# A Nanobody at the Helical Surface of a Bacterial IDEAL Domain-Containing Protein

The target is an IDEAL domain-containing protein from bacteria, possibly one domain of a longer chain. The binder is a nanobody, the single variable domain of a heavy-chain antibody.

Target sequence: MKTKKEVLTSYLETAEETLLKINIRMEYVNKRHGEEQKQSFLRDLAELTADKKETENWVEFLKEEISKEK

Starting nanobody: QVQLVESGGGLVQPGGRLRLSCAASGFTHSIDLMQWYRQSPGTERELVAAILIETGLTDYGDSVKGRFTISRDNAKTTVYLEMNSLKPEDTATYYCSAKASKKEYWGRGTQVTVSS

This is the structural model for those sequences.
């Protein structure tokens, strides 16, 4: 049976991986921007920015909850 | 309440200039993207300019590159469209849009008429 702290730590690992994936995707979209000037590049970046902000909020919450365990 | 309010439209002679403003208010999430679109009767809406609010990265429609400039204020709640070297083909209703938290919002539009 996993403890609350172990579950929270697992969630944090997943959340950090999600942030990394978002940043990688943003790098790709930025590199493609100058090749083809389409509205879709900025719209893609806006969508990824929204995802990043929400995931960062989740990471902050998880770190705070982990610090309360013990 | 979420609002986008455009202003600055009007009648101008060919070769003239105008500055449009779009003021955003009432948003509960940060705005990620603001855009200017335009539409003439009988045509589809056309992208004019876009700006990613966080970074300032911009993009323009082909027909306005080099003549129009999108910018934002320091508070990141108002965007501007500087329109130079205006042509009769630029005559349209200009709409502001904003994306926040994956939702898109639209203003009522402002009329720009370029005519002798």
């Amino acid at each position: 049976m996993k403890t609350k702290k172990e579950v929270l730590t697992s969630y944090l690992e997943t959340a950090e991986e999600t942030l990394l994936k978002i940043n990688i995707r943003m790098e790709y979209v930025n590199k493609r921007h100058g090749e083809e000037q389409k509205q879709s590049f900025l719209r893609d970046l806006a969508e990824l920015t929204a995802d990043k902000k929400e995931t960062e909020n989740w990471v902050e919450f998880l770190k705070e909850e982990i610090s309360k365990e013990k | 309440q979420v609002q986008l309010v455009e202003s600055g439209g009007g009648l101008v002679q060919p070769g003239g200039r105008l500055r449009l403003s779009c003021a955003a208010s009432g948003f509960t999430h940060s705005i990620d993207l603001m855009q200017w679109y335009r539409q003439s009767p009988g045509t589809e809406r056309e992208l004019v300019a876009a700006i990613l609010i966080e970074t300032g990265l911009t993009d323009y429609g082909d027909s306005v590159k080099g003549r129009f400039t999108i910018s934002r204020d320091n508070a990141k709640t108002t965007v501007y469209l500087e329109m130079n070297s205006l042509k009769p083909e630029d005559t349209a209703t200009y709409y502001c849009s904003a994306k926040a938290s994956k939702k898109e919002y639209w203003g009522r539009g402002t009329q720009v008429t370029v005519s002798s």

Residues are numbered sequentially along each chain as shown, not by an antibody scheme. The structures are computed models, and every effect on binding described here was likewise calculated, never measured at the bench.

## The site

The nanobody sat against helical segments of the target and the short loop at Gln37 and Lys38. Part of this surface was greasy, with Leu42, Leu45, Ala46 and Ala50. Around it lay charge of both signs: Arg43 and Lys53 were positive, Glu47 and Asp51 negative.

In the starting model, all three binder loops took part. From CDR1, Leu33 lay against the target's Leu42, Arg43 and Ala46, while Asp32 paired with Lys53 and Ser30 hydrogen-bonded to it. From CDR2, Leu52 covered Leu45 and Ala46, Leu57 met His33 and Leu42, and Glu54 formed another salt bridge with Lys53. From CDR3, Lys99 and Lys102 both paired with Glu47, and Lys102 also reached Asp51. Framework Leu47 rested on Gln39.

## T58H

The first candidate changed Thr58 in CDR2, which only grazed the target's His33 and Leu42. Histidine is larger, aromatic and able to hydrogen-bond. With T58H applied, contact with the target was predicted to persist essentially unchanged, so threonine stayed. His58 grazed the same two residues. Nearby, the backbone of Tyr60 gained a hydrogen bond to Gln39, while Asp59 lost its contact with Leu42; the two shifts may have offset each other.

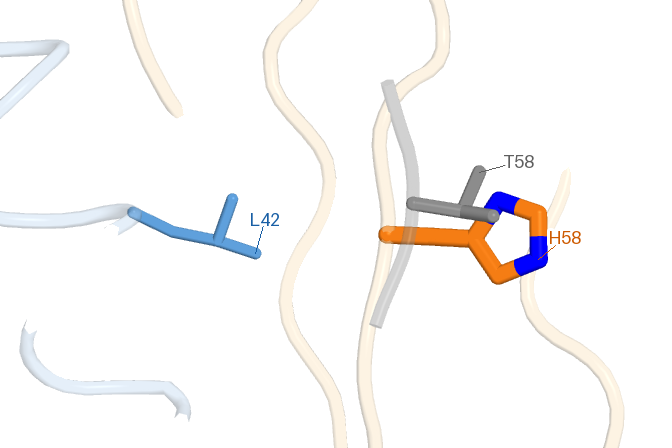
Close-up of T58H near the target's Leu42, with the old side chain in gray, the new one orange and target residues blue. Here and below, any dashes link polar atoms that lie close in one sampled model; some don't hold up in repeat predictions, and the text doesn't count them.

## I31L

Ile31, in CDR1, made only slight contact with the target's Lys53. The mutation to leucine kept the side chain's size and greasiness but changed its branching. The I31L variant was predicted to be a weaker binder than the best design so far, and isoleucine was retained. Leu31 had no lasting contact with the target. Losing so slight a touch may have contributed, but the contacts do not fully account for the result.

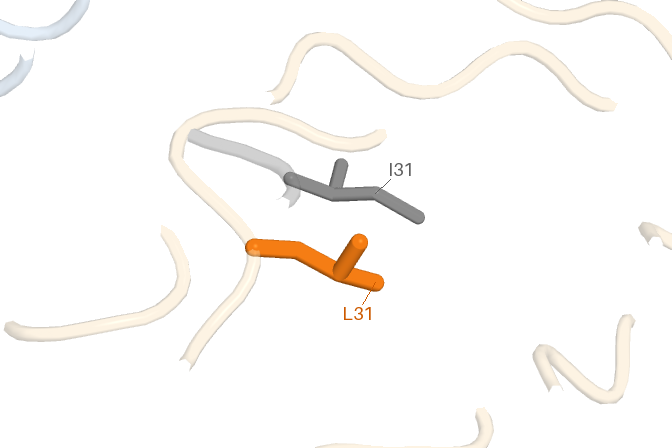
Close-up of I31L, where no target residue lies close enough to be drawn.

## K102R

Lys102, in CDR3, packed against the target's Glu47 and Ala50 and formed salt bridges with Glu47 and Asp51. Arginine keeps the positive charge on a bulkier head group. Once K102R was made, the modelled interaction was undermined, and lysine stayed. Arg102 kept both salt bridges and added one to Glu54, but no longer packed against Glu47. An additional charge pair evidently did not guarantee a better prediction; the lost packing is one possible reason.

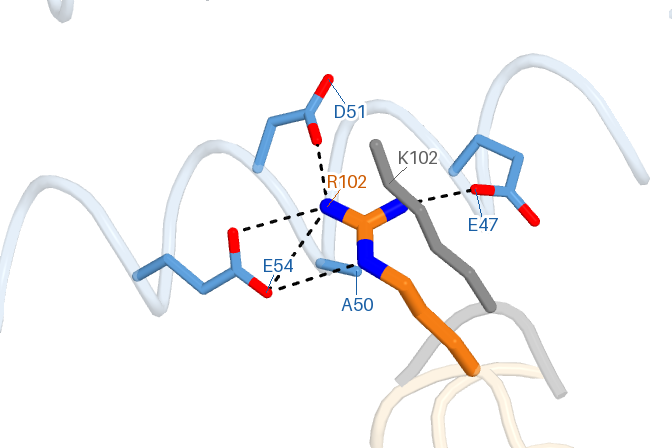
Close-up of K102R with the target's Glu47, Ala50, Asp51 and Glu54.

## D59Y

Asp59, in CDR2, rested against the target's Leu42, an acidic side chain beside a greasy one. This candidate replaced it with tyrosine, which is large and aromatic and carries a hydroxyl. Measured against the best design so far, the predicted outcome was a gain, and D59Y was carried forward. Tyr59 spread over Gln37, Lys38, Gln39 and Leu42. Asp32 also came against Thr49, and the backbone of Thr58 hydrogen-bonded to His33. A broad aromatic side chain probably suits this mixed polar and greasy patch better than a small charged one.

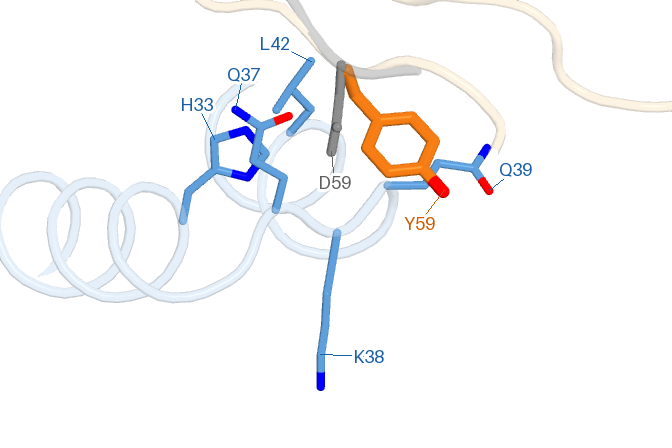
Close-up of D59Y with the target's His33, Gln37, Lys38, Gln39 and Leu42.

## A50G

The binder's own Ala50, in CDR2 and not to be confused with the target's Ala50, made marginal contact with the target's Leu42. Glycine removes its methyl group. In the event of A50G, affinity was expected to stay put, and alanine was kept. Gly50 still grazed Leu42. So small a change at the margin of the contact apparently mattered little.

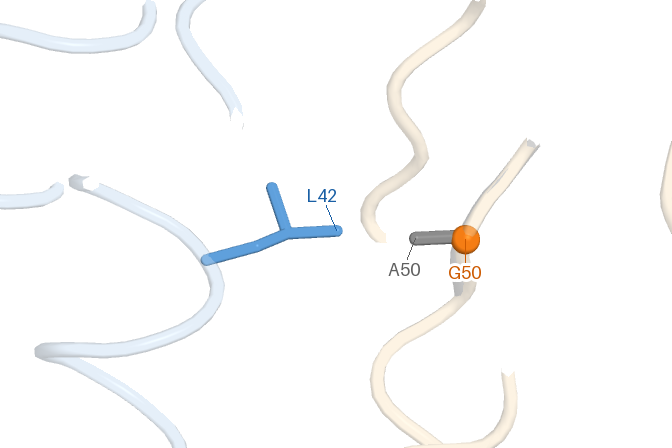
Close-up of the binder's A50G mutation near the target's Leu42.

## D32G

Asp32, in CDR1, packed against the target's Ala46 and Thr49 and held a salt bridge with Lys53. Glycine offers neither charge nor side chain. D32G appeared to impair binding in the model, so aspartate stayed. Gly32 only brushed Ala46, and the bond to Lys53 was gone. Lys102 also lost its contacts with Glu47 and Ala50, including the Glu47 salt bridge. Loss of the negative charge facing Lys53 is a likely part of the cause, though the damage reached beyond this position.

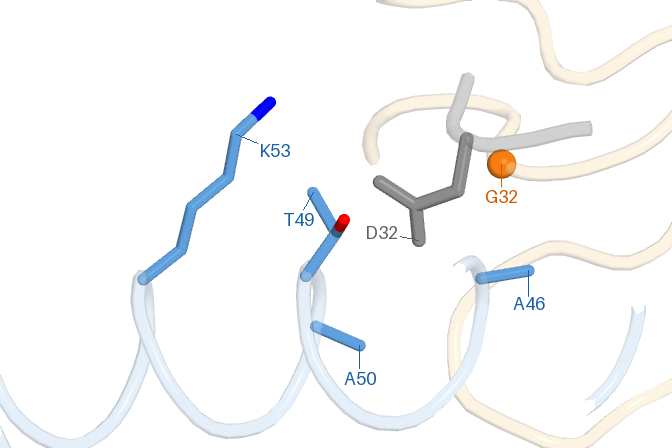
Close-up of D32G with the target's Ala46, Thr49, Ala50 and Lys53.

## T58H beside Tyr59

The earlier mutation at position 58 was now tested with Tyr59, rather than Asp59, as its neighbor. Thr58 made a backbone hydrogen bond to the target's His33. With T58H applied in this setting, contact with the target was predicted to strengthen, and histidine was carried forward alongside Tyr59. The backbone bond remained, and the binder's Gln35 gained a hydrogen bond to Arg43. His58 made no new contact of its own, so the benefit, seen only in this background, is not readily explained by its side chain.

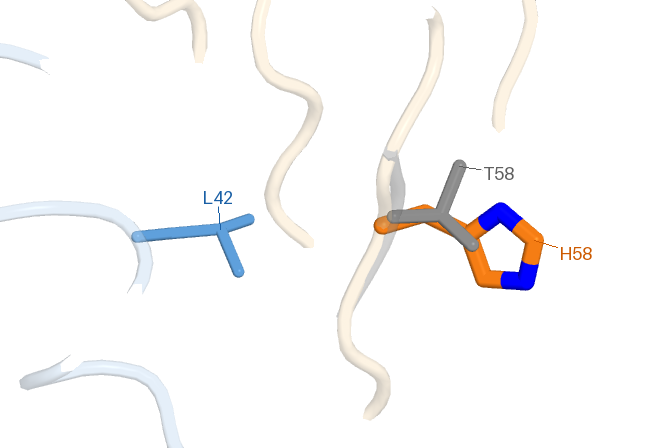
Close-up of T58H, in the design carrying Tyr59, near the target's Leu42.

## L57F

Leu57, in CDR2, packed against the target's His33 and Leu42. Phenylalanine is also greasy, but larger and aromatic. The L57F variant was predicted to be a far weaker binder than the best design so far, and leucine was kept. Phe57 packed against Asn30 instead of its former partners. Asp32 lost Thr49, Gln35 lost Arg43 and Tyr59 lost His33. The larger ring was probably hard to accommodate without disturbing its neighbors.

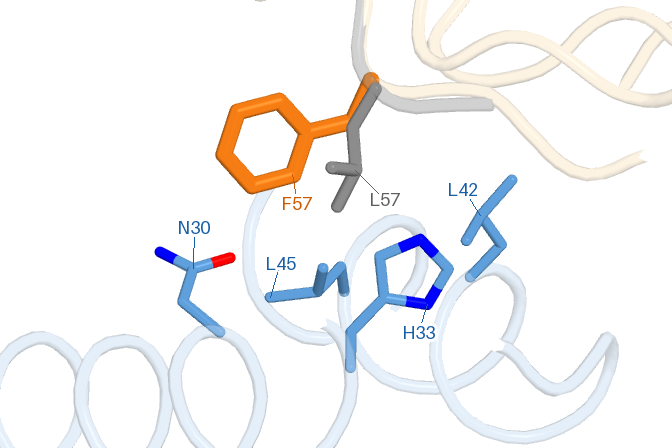
Close-up of L57F with the target's Asn30, His33, Leu42 and Leu45.

## D32V

Position 32 came up again, this time with valine. Asp32 still packed against the target's Ala46 and Thr49 and paired with Lys53; valine has a greasy side chain but no charge. Once D32V was made, the predicted interaction was undermined, and aspartate remained. Val32 preserved both packing contacts but not the salt bridge. Even the disappearance of a close approach between like-charged Lys99 and the target's Arg43 did not compensate. With the packing intact, the missing charge is the likeliest reason.

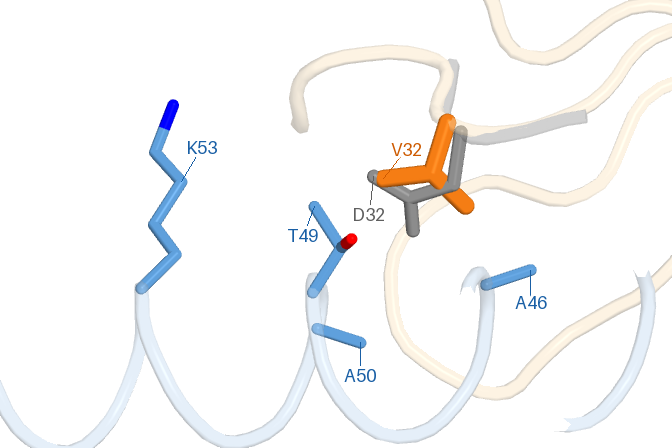
Close-up of D32V with the target's Ala46, Thr49, Ala50 and Lys53.

## L33I

Leu33, in CDR1, sat against the target's Leu42, Arg43 and Ala46. Isoleucine has the same number of atoms and similar greasiness, but branches closer to the backbone. Compared with the best design so far, the predicted outcome was a large loss, and leucine stayed. Ile33 kept Leu42 and Ala46 but not Arg43. Asp32 lost its packing against Ala46 and Thr49, and Gln35 lost its hydrogen bond to Gln39. This position seems sensitive to side-chain shape as well as greasiness.

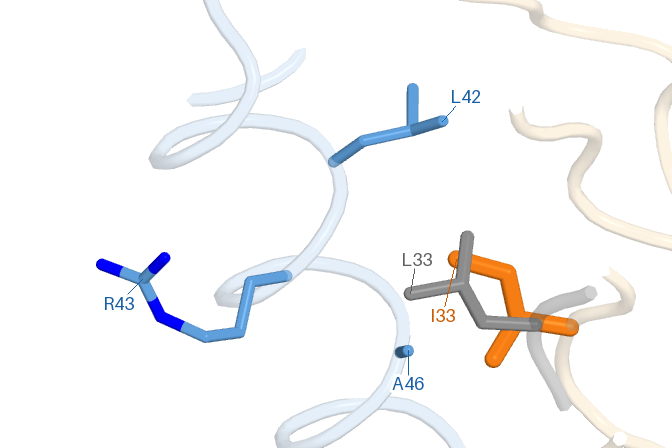
Close-up of L33I with the target's Leu42, Arg43 and Ala46.

## Y59E

Tyr59 now lay across the target's His33, Gln37, Lys38, Gln39 and Leu42. Glutamate would bring back an acidic side chain here, longer than the original aspartate. In the event of Y59E, affinity was expected to fall sharply, and tyrosine was kept. Glu59 gained a hydrogen bond to His33 and touched most of the same residues, but not Lys38. Elsewhere, Leu33 lost Leu42, while Gln35 and Tyr37 lost hydrogen bonds to Gln39. A charged chain probably cannot replace the aromatic surface here.

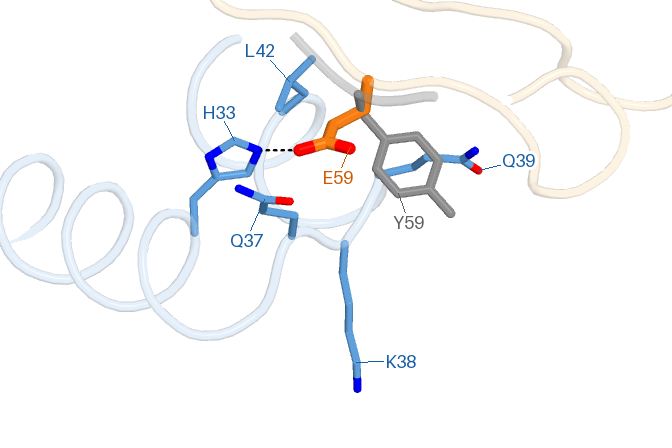
Close-up of Y59E with the target's His33, Gln37, Lys38, Gln39 and Leu42.

## K102R beside His58 and Tyr59

Arginine was tried again at position 102, now with His58 and Tyr59 in place. Lys102 still packed against the target's Glu47 and Ala50 and paired with Glu47 and Asp51. K102R appeared to impair binding in this model too, and lysine stayed. As before, Arg102 reached Glu54 but gave up packing against Glu47; Gln35 also lost its bond to Arg43. The repeated result suggests that charge alone does not define what this position needs.

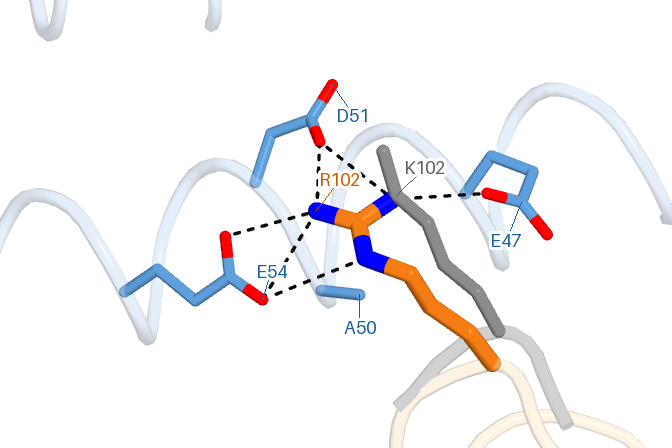
Close-up of K102R, in the design carrying His58 and Tyr59, with the target's Glu47, Ala50, Asp51 and Glu54.

## E104G

Glu104, in CDR3, formed a salt bridge with the target's Arg43. Glycine removes the acid and the whole side chain. With E104G applied, contact with the target was predicted to weaken, and glutamate was retained. Gly104 had no steady contact with the target. Gln35 lost its hydrogen bonds to Gln39 and Arg43, although Lys99 no longer sat close to like-charged Arg43. Loss of the negative partner for Arg43 is a reasonable explanation.

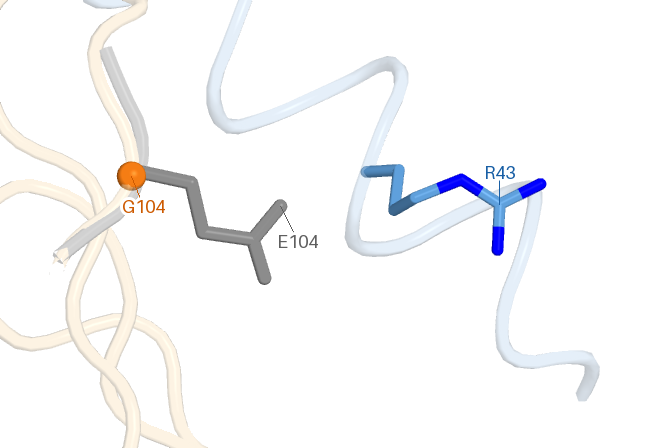
Close-up of E104G with the target's Arg43.

## L57P

At position 57, Leu57 still packed against the target's His33 and Leu42. Proline is smaller and restricts the backbone. The L57P variant was predicted to be a weaker binder than the best design so far, and leucine stayed. Pro57 made only glancing contact with Asn30, His33 and Leu42, and Tyr59 lost His33. Proline's rigidity may have suited this loop poorly, though the contacts alone cannot show that.

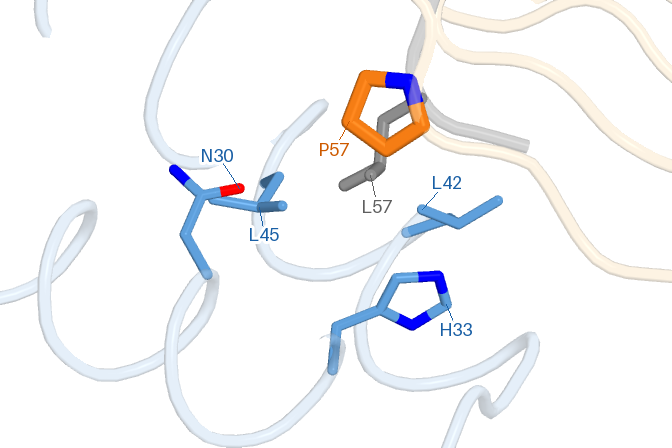
Close-up of L57P with the target's Asn30, His33, Leu42 and Leu45.

## L57S

The same leucine was next exchanged for serine, which is small and polar and leaves the backbone freer than proline does. Once L57S was made, the modelled interaction was preserved at about the level of the best design so far, and leucine was kept. Ser57 merely skimmed His33 and Leu42, and Tyr59 again lost His33. Leucine's packing here therefore seems to contribute little, and its loss is unlikely to explain the proline result by itself.

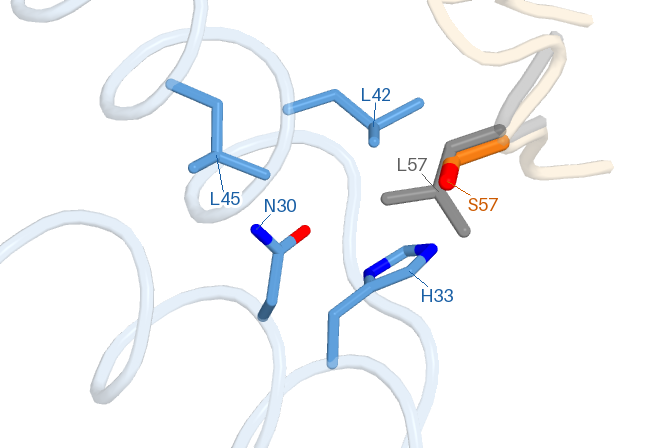
Close-up of L57S with the target's Asn30, His33, Leu42 and Leu45.

## L52F

Leu52, in CDR2, packed against the target's Leu45 and Ala46. Phenylalanine keeps the greasy character and adds a larger aromatic ring. Compared with the best design so far, the predicted outcome was a gain, and L52F was carried forward. Phe52 kept Leu45 and exchanged Ala46 for Thr49. Leu57 lost Leu42 and Tyr59 lost His33, so the benefit did not come from gaining contacts everywhere. The larger greasy surface probably suited this part of the helices.

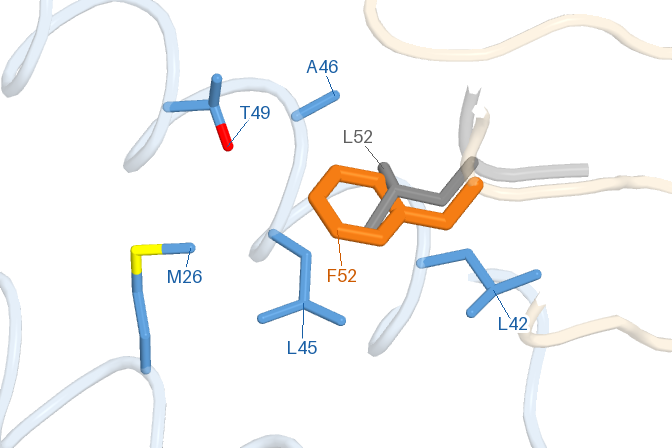
Close-up of L52F with the target's Met26, Leu42, Leu45, Ala46 and Thr49.

## The final design

The best design overall combined D59Y, T58H and L52F, and was predicted to bind far better than the starting nanobody.

Final nanobody: QVQLVESGGGLVQPGGRLRLSCAASGFTHSIDLMQWYRQSPGTERELVAAIFIETGLHYYGDSVKGRFTISRDNAKTTVYLEMNSLKPEDTATYYCSAKASKKEYWGRGTQVTVSS

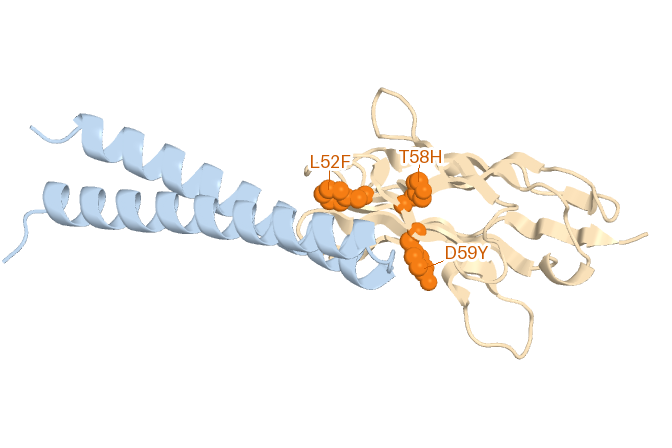
The whole final complex, with the target pale blue, the binder pale orange and the side chains that differ from the start shown as orange spheres.

## What this target wants from a binder

The predictions favor a greasy center framed by well-placed charges. At position 33, leucine facing the target's Leu42, Arg43 and Ala46 was strongly preferred to isoleucine. At 52, phenylalanine against Leu45 and Thr49 improved on leucine. At 59, tyrosine across Gln37, Lys38 and Gln39 was favored, whereas acidic side chains did less well.

The charges should answer the target's own. Asp32 opposite Lys53 and Glu104 opposite Arg43 both appear worth keeping. Lys102, facing Glu47 and Asp51, was twice preferred to arginine, for reasons the contacts only partly explain.

Elsewhere the advice is looser. Position 57 tolerated serine but not phenylalanine or proline, so bulk and rigidity are best avoided there. Histidine at 58 helped only once Tyr59 was present, a reminder to retest neutral changes when their neighbors change. The binder's Ala50 could become glycine with little expected effect, while Ile31 was preferred to leucine despite its slight contact. Ser30, Leu47 and Lys99 also touch the target, but no replacement was tried, so their importance remains open.